# A nanobody against a C4-type zinc ribbon domain-containing protein

The target, from a C4-type zinc ribbon domain-containing protein: MDPILEILIALGDIDAMIRDAESPEYKELGLTEDEDPIEKLKKLREECASKLPPNILKRYEKLKKKYGRGIAPVVGGICTNCFIHLPTSLVTRPDKNKKLETCPNCGIYVYWTK

The starting nanobody (VHH): ELQLVESGGGLVQAGGSLTVSCAASGFTFRIDNMGWSRQAPGKERELVAAIDYDEGAHYADTVKGRFTISRDNAKNTLYLQMNSLKPEDTAMYYCAANTETYLFGKSKPKVYWGQGTQVTVSG

Predicted complex (target, then binder):
């Protein structure tokens, strides 16, 4: 897997964890009342983000502001951000996750899940 | 398991309007992105519109200005308002959704589809 893609996936996971922990739905389930774990996640987020080239981080943040997320998995050849079926030429490539890729429709960073 | 059920399809004359909806039910923590795709007979399924949890919407060029996607997060319901309908809009309309949760660790990303609702535009 491309090292920058690994960092982007981790950053995406951290951001999703923060979003869930701060959401009303999460609080209504009564699963966390402790702000110390959220502050630890925010510190981990800063460390993770600092490992990215500035231009890549800037694009990630712009996408996150626009779509609520900066990176999305591809599942069964479908972009989970916009639900487009990706072209067969992309879905069948043997070099998936070996370089940084974006969805041709919505421009979000993508990674392939299978 | 999340289940998606479309409704509101039917026969409508060209130039008319129709709203289809998609009710999501079953155990889920959060529904992230939702969308509509359509498939006409003998054609591939194509994207119509998608909407994120914060209601940021995106449309295929063929429907921009005529269709409006929306969602009610309290009811877990997705809507597609279709105006100025054309015979080319005749298709089975499918609801899509994805879920991810970090409650008990990262869940495997999954896309769910409904059974479809038929929209037929005569004229």
């Amino acid at each position: 897997m491309d090292p920058i893609l690994e960092i982007l996936i981790a950053l995406g996971d951290i951001d999703a964890m923060i979003r869930d922990a701060e959401s009303p739905e999460y609080k209504e389930l009564g699963l966390t009342e402790d702000e110390d774990p959220i502050e630890k996640l925010k510190k981990l987020r800063e460390e993770c983000a600092s490992k990215l080239p500035p231009n890549i981080l800037k694009r990630y943040e712009k996408l996150k502001k626009k779509y609520g997320r900066g990176i999305a998995p591809v599942v069964g050849g479908i972009c989970t951000n916009c639900f487009i079926h990706l072209p067969t030429s992309l879905v069948t490539r043997p070099d998936k996750n070996k370089k940084l890729e974006t969805c041709p429709n919505c421009g979000i960073y993508v990674y392939w899940t299978k | 398991e999340l289940q998606l059920v479309e409704s509101g399809g039917g026969l409508v004359q060209a130039g008319g309007s129709l709203t289809v909806s998609c009710a999501a039910s079953g155990f889920t923590f959060r529904i992230d992105n939702m969308g509509w795709s359509r498939q006409a007979p003998g054609k591939e399924r194509e994207l119509v519109a998608a909407i994120d949890y914060d209601e940021g919407a995106h449309y295929a060029d063929t429907v921009k200005g005529r269709f409006t996607i929306s969602r009610d997060n309290a009811k877990n319901t997705l809507y597609l308002q279709m105006n100025s309908l054309k015979p080319e809009d005749t298709a089975m309309y499918y609801c899509a959704a994805n879920t991810e949760t970090y409650l008990f660790g990262k869940s495997k990303p999954k896309v769910y589809w409904g059974q479809g609702t038929q929209v037929t535009v005569s004229g």

The target site combines a charged helical face (Asp13, Arg19, Asp20, Glu25), a stretch from Tyr67 to Arg69, and a largely hydrophobic patch (Pro73, Val75, Ile78, Cys82, Phe83) with polar Thr80 and Asn81 in its midst. Both chains are numbered sequentially, without an antibody scheme.

All structures here are computed, and every verdict on binding is a prediction from a modeled interface, not a measurement. Each mutant is made from, and compared with, the best design so far, called the parent.

## CDR3 and its CDR2 partners

What does N98H/E100R/P109D do in CDR3? It is predicted to be strongly beneficial, and the mutant becomes the parent. His98 keeps the packing that Asn98 has on target Thr80 and Phe83, adds Pro73, and hydrogen-bonds to Arg69. Reversing the charge at position 100 trades a salt bridge with target Arg69 for one with Asp13, plus a hydrogen bond to Tyr111. Asp109 still rests on target Pro73 but loses Val75, and binder Tyr102 gives up its hydrogen bond to Asp13. The new polar links plausibly outweigh the losses, though no single edit can take the credit.

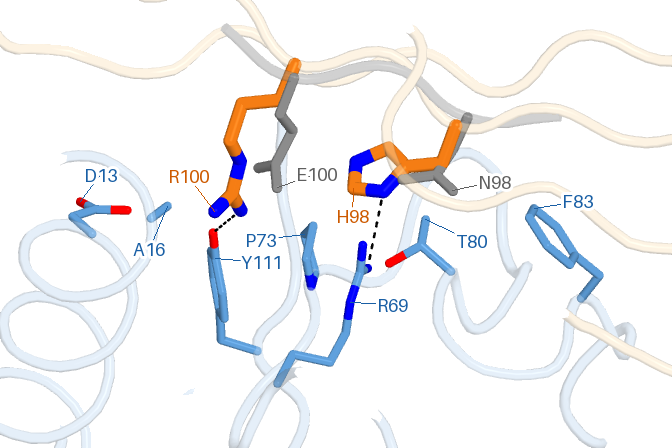
N98H and E100R, with old side chains in gray and new ones in orange, among blue target residues including Asp13, Arg69, Phe83 and Tyr111. Each close-up shows one of several predicted models, with close polar atoms joined by dashes; only those that persist from model to model count as bonds in the text.

How does E55T/A97R/S107T fare across CDR2 and CDR3? It is expected to reduce affinity sharply. In the parent, Glu55 has no stable partner, while Ala97 and Ser107 only graze target Phe83 and Tyr111, respectively. The mutant cannot be placed reliably on the target. A long, charged arginine may fit poorly beside Phe83, but the three edits cannot be separated.

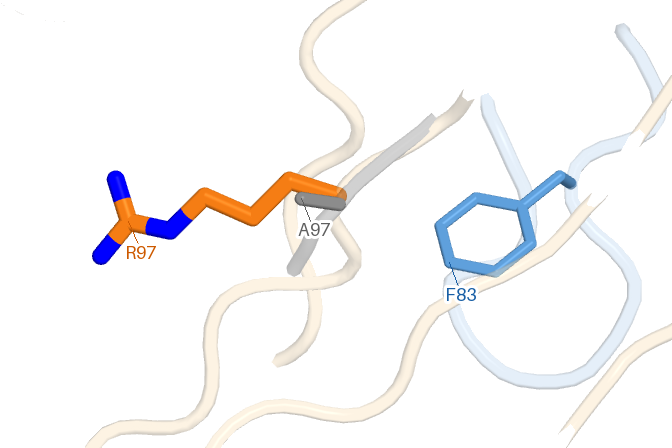
A97R beside target Phe83, with the mutant laid onto the parent's pose.

What about H58M/A97L/D109M, which makes the same two loops more hydrophobic? It is predicted to be strongly deleterious. Met58 retains the histidine's packing on target Tyr67 and Asn81 and adds Cys82, Leu97 still only brushes Phe83, and Met109 stays on Pro73. Elsewhere, binder Ala50 leaves target Phe83 and binder Arg100 loses its hydrogen bond to Tyr111. These indirect losses may cost more than the added packing returns.

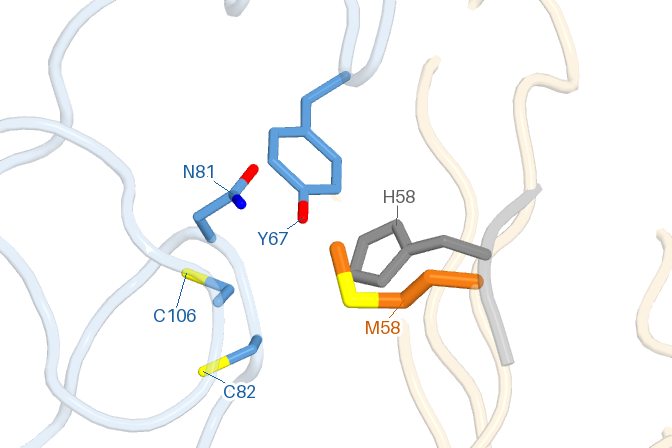
H58M with target Tyr67, Asn81, Cys82 and Cys106.

What follows when A97W/Y102V enlarges one CDR3 side chain and shrinks another? Binding is predicted to diminish greatly. For all its size, Trp97 makes only the marginal contact with target Phe83 that alanine does. Val102 loses the tyrosine's light touch on target Asp13 and Ala16. Such small contact changes do not explain so large a drop.

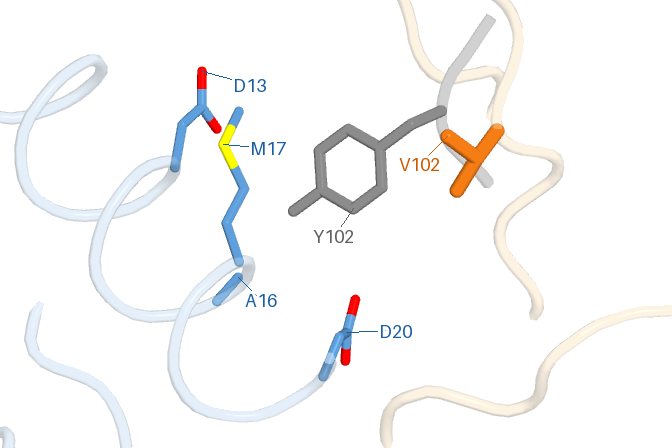
Y102V with target Asp13, Ala16, Met17 and Asp20.

## The base of CDR1

What is the effect of G35T on its own? It is predicted to be highly deleterious. Binder Gly35 lies just within reach of target Phe83, and with threonine there the model finds no dependable binding arrangement. Glycine has no side chain and allows unusual backbone angles, so the position may need either the space or the flexibility.

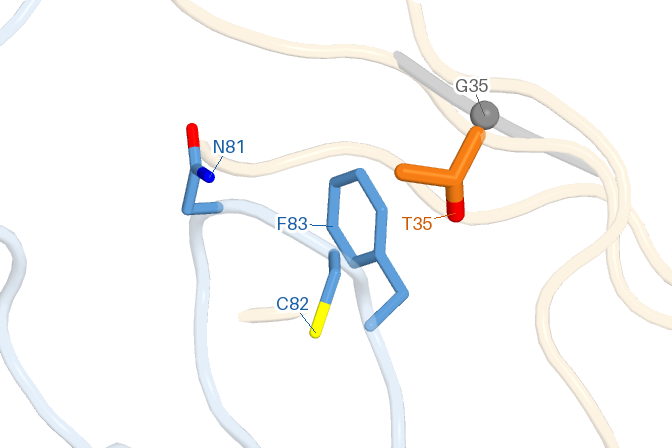
G35T near target Asn81, Cys82 and Phe83, with the mutant superimposed on the parent's pose.

And G35E/R100S, which pairs a CDR1 edit with one in CDR3? A large loss of affinity is expected, and the mutant's placement is again uncertain. Glutamate would put bulk and charge near target Phe83, while serine cannot reproduce the salt bridge from Arg100 to target Asp13 and is probably too short to reach Tyr111. Either edit could be responsible.

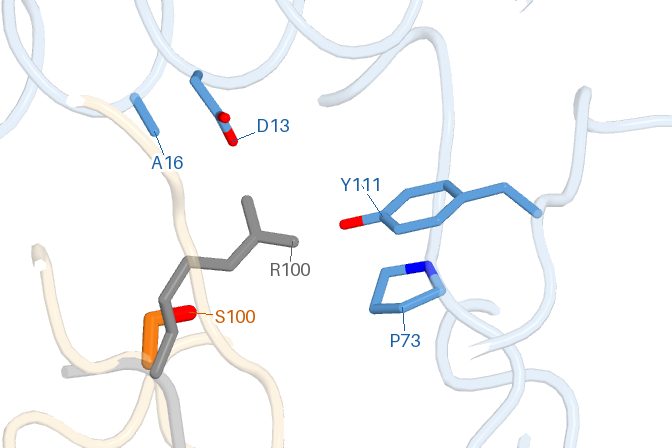
R100S near target Asp13, Ala16, Pro73 and Tyr111, with the mutant laid onto the parent's pose.

## CDR1 and CDR2 along the charged face

What does D52W, a large aromatic in CDR2, do? It is predicted to be neutral, so the parent stays. Asp52 only skims target Arg19, Tyr67 and Gly68, whereas Trp52 packs against Gly68 and Arg69 and hydrogen-bonds to the Gly68 backbone. Binder Tyr53 also gains packing on Arg19, but binder Asp32 loses its salt bridges to Arg19 and Arg69. Gains and losses appear to cancel.

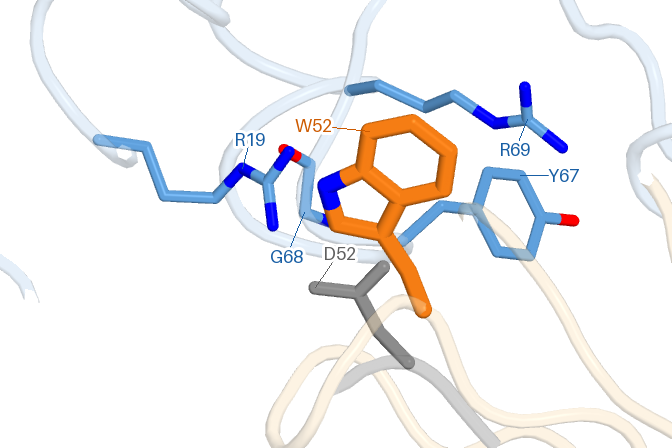
D52W with target Arg19, Tyr67, Gly68 and Arg69.

How does D52R/A97G compare with the parent? This mutant is expected to reduce affinity. Arg52 also bonds to the target Gly68 backbone, but it lies against Arg69, bringing like charges together. Gly97 remains at the edge of target Phe83. Binder Tyr53 and Glu55 gain contacts with target Arg19, while Asp32 loses its bridge to that residue and Tyr53 its hydrogen bond to target Glu25. Repulsion may contribute, as may a looser CDR3 backbone.

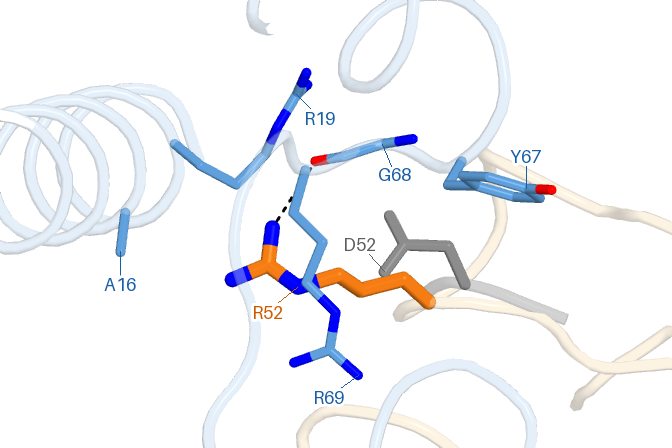
D52R with target Ala16, Arg19, Tyr67, Gly68 and Arg69.

What happens when R30S removes a positive charge from CDR1? Predicted binding is essentially unchanged, and the edit is not kept. Binder Arg30 forms a salt bridge with target Asp20 but also sits near the positive Arg19, whereas Ser30 makes no lasting contact. Removing an attraction and a repulsion together may leave little net effect.

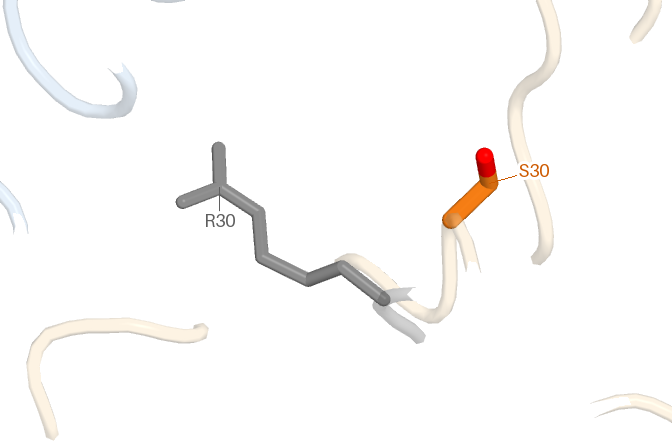
R30S, with the parent laid onto the mutant's pose and no target residue close enough to draw.

What comes of G35V/Y53K/R100I, with one edit in each CDR? It is predicted to diminish binding severely, and no trustworthy pose emerges. Lysine replaces the tyrosine that bonds to target Glu25, and isoleucine cannot keep the arginine's polar links to target Asp13 and Tyr111. Valine may crowd the space near target Phe83, in line with the threonine and glutamate mutants, but its share of the loss is unknown.

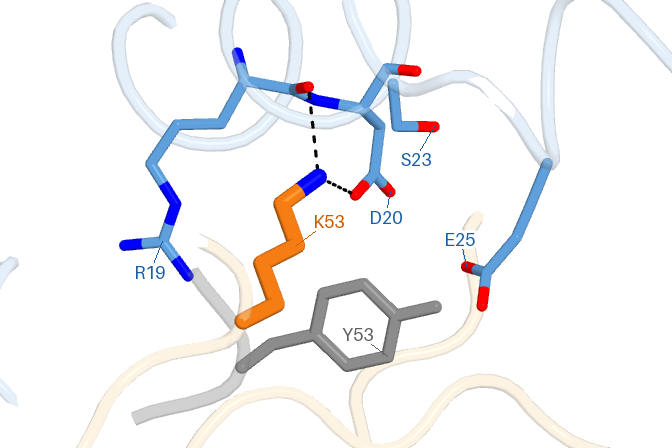
Y53K with target Arg19, Asp20, Ser23 and Glu25.

Where does N33S/M34V/Y53Q, spanning CDR1 and CDR2, leave the design? It is predicted to be deleterious. Asn33 hydrogen-bonds to the backbones of target Thr80 and Asn81; Ser33 keeps the Thr80 bond and the packing on Phe83, but bonds to Arg69 in place of Asn81. Val34, like methionine, hardly meets Phe83. Gln53 leaves target Glu25 for Arg19 and Asp20. Binder Asp32 loses its salt bridges to Arg19 and Arg69, a possible cost that cannot be assigned to one edit.

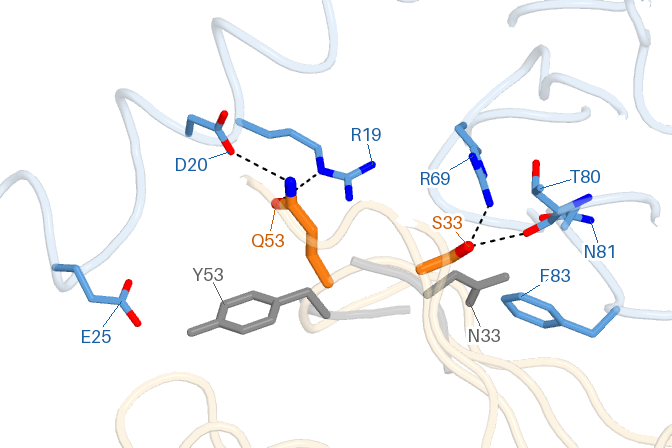
N33S and Y53Q among target residues including Arg19, Asp20, Glu25, Arg69, Thr80 and Asn81.

## Across the hydrophobic patch and the helical face

How does D109E, which lengthens a CDR3 side chain by one carbon, turn out? It is expected to reduce affinity greatly. Both acids rest against target Pro73, so the contacts offer no explanation.

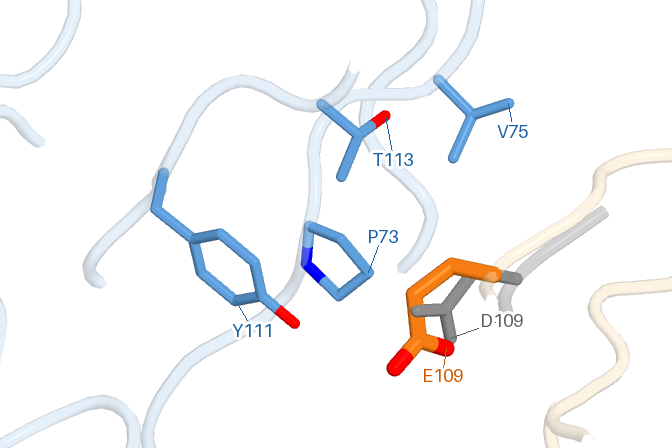
D109E with target Pro73, Val75, Tyr111 and Thr113.

What does Y53R do in CDR2? It is predicted to boost binding, and this mutant becomes the parent. Tyr53 touches and hydrogen-bonds to target Glu25; Arg53 instead lies along target Arg19 and forms a salt bridge with Asp20. The bridge and packing seem to outweigh the nearby like charge. The earlier lysine at this position came with other edits, so it is no clean test of a positive charge.

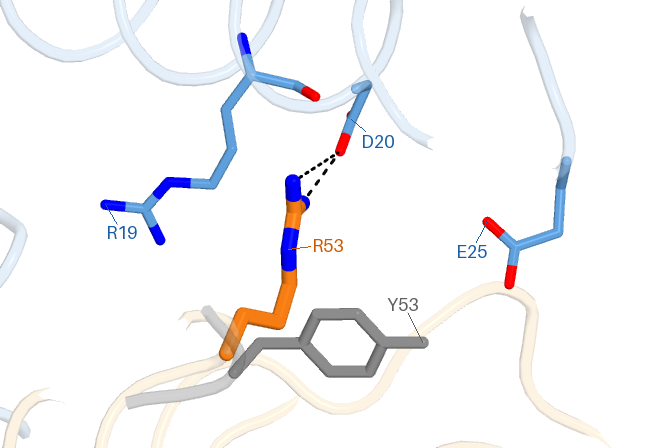
Y53R with target Arg19, Asp20 and Glu25.

And A97D, which places an acid at the start of CDR3? It is predicted to be strongly deleterious. Asp97 loses the alanine's faint contact with target Phe83, and the nanobody shifts on the target. Binder Leu47, His58 and His98 pick up contacts, but binder Asn33 loses its hold on target Thr80, Asn81 and Phe83. Every mutant that replaces Ala97 fares worse, suggesting that alanine helps seat the loops, though only this one isolates the position.

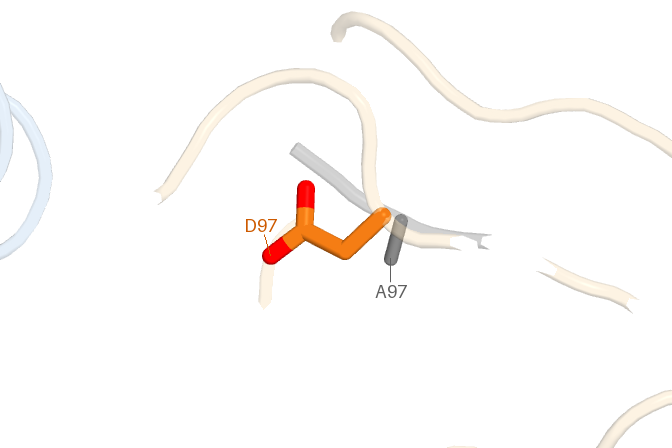
A97D, with the parent laid onto the mutant's pose and no target residue near enough to draw.

## Around target Tyr67, Arg69 and Arg19

What is the result of N33K/G56I in CDR1 and CDR2? It is expected to enhance affinity, and both edits are carried forward. Lys33 trades the asparagine's bonds to the target Thr80 and Asn81 backbones for bonds to the Tyr67 backbone and the Asn81 side chain. It stays against target Phe83 and, despite the like charge, Arg69. Ile56 leans on target Tyr67, where glycine has no stable contact. Binder Asp52 gains a salt bridge to target Arg19, and binder Val111 and Trp113 extend their packing on the hydrophobic patch, while Ala50, Asp52 and His58 each lose a contact. Fuller coverage of Tyr67 and the patch may explain the gain, which belongs to the pair of edits.

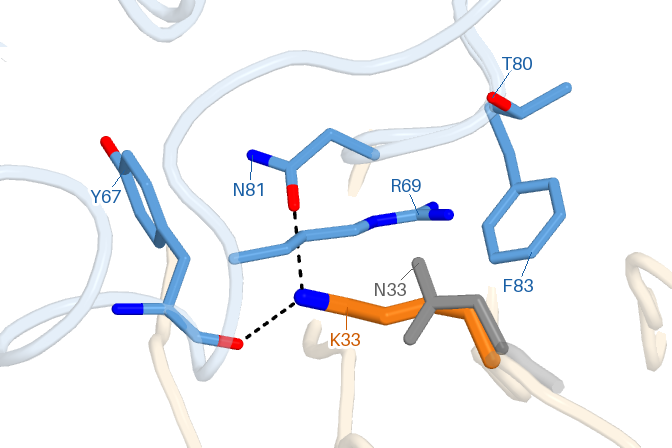
N33K with target Tyr67, Arg69, Thr80, Asn81 and Phe83.

How does D32E in CDR1 fare on this parent? It is predicted to be neutral and is not kept. Asp32 now has no stable target partner, and Glu32 only just reaches target Arg69. Binder Arg30 gains a salt bridge to target Asp20 while binder Lys33 loses its packing on Arg69, apparently an even exchange.

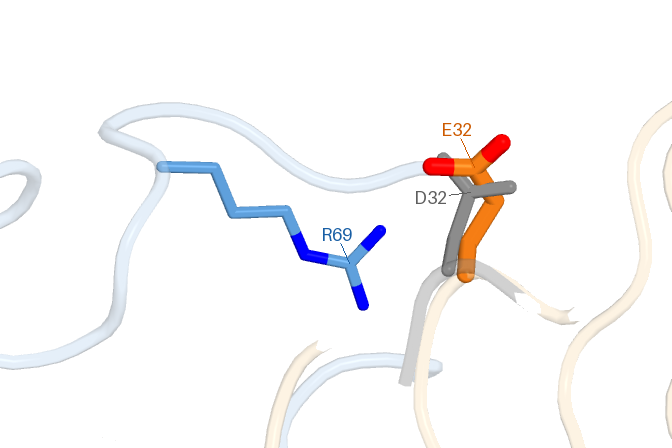
D32E beside target Arg69.

What happens when D54G removes an acid from CDR2? Expected affinity stays about the same, so the parent is retained. Asp54 forms a salt bridge with target Arg19, which glycine only grazes. Binder Asp32 takes up a bridge to Arg19, and binder Arg30 switches from target Glu25 to Asp20. Neighboring charges seem able to cover for one another here.

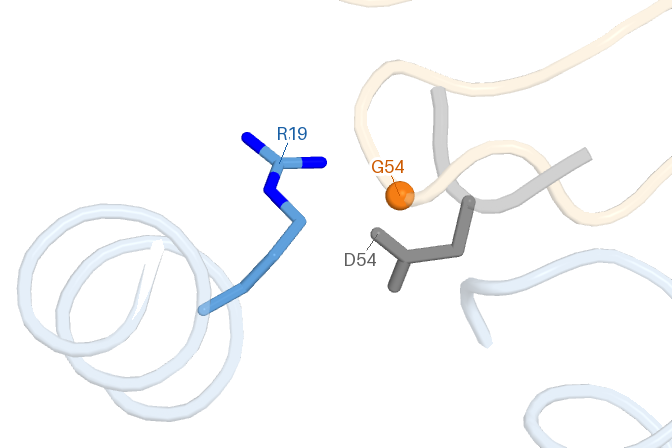
D54G beside target Arg19.

## The whole interface

The best design carries N33K/Y53R/G56I/N98H/E100R/P109D. It is predicted to bind far better than the starting nanobody, and its interface is modeled with confidence.

Its sequence: ELQLVESGGGLVQAGGSLTVSCAASGFTFRIDKMGWSRQAPGKERELVAAIDRDEIAHYADTVKGRFTISRDNAKNTLYLQMNSLKPEDTAMYYCAAHTRTYLFGKSKDKVYWGQGTQVTVSG

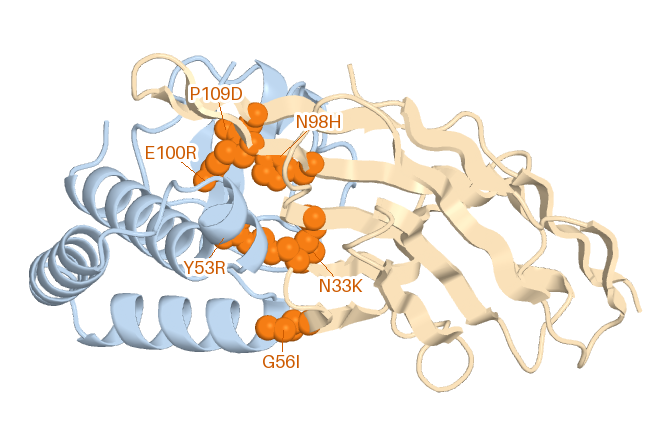
The final complex, with the target in pale blue, the binder in pale orange, and side chains that differ from the start as orange spheres.

The predictions favor a binder that covers the target's hydrophobic patch with nonpolar side chains (Leu47, Ala96, Val111, Trp113) and borders it with residues that both pack and hydrogen-bond (Lys33, His58, His98), with hydrophobic Ile56 on target Tyr67. On the helical face they favor arginines at binder positions 100 and 53, reaching target Asp13 and Asp20, and an acid near target Arg19. Of the retained edits, only Y53R is tested alone.

Binder positions 30, 32 and 54 tolerate the edits tried, and position 52 accepts tryptophan. The predictions argue against replacing binder Gly35 or Ala97 and against lengthening Asp109, however modest their contacts look. Less directly, they also disfavor removing Arg100 or placing an arginine at position 52 against target Arg69.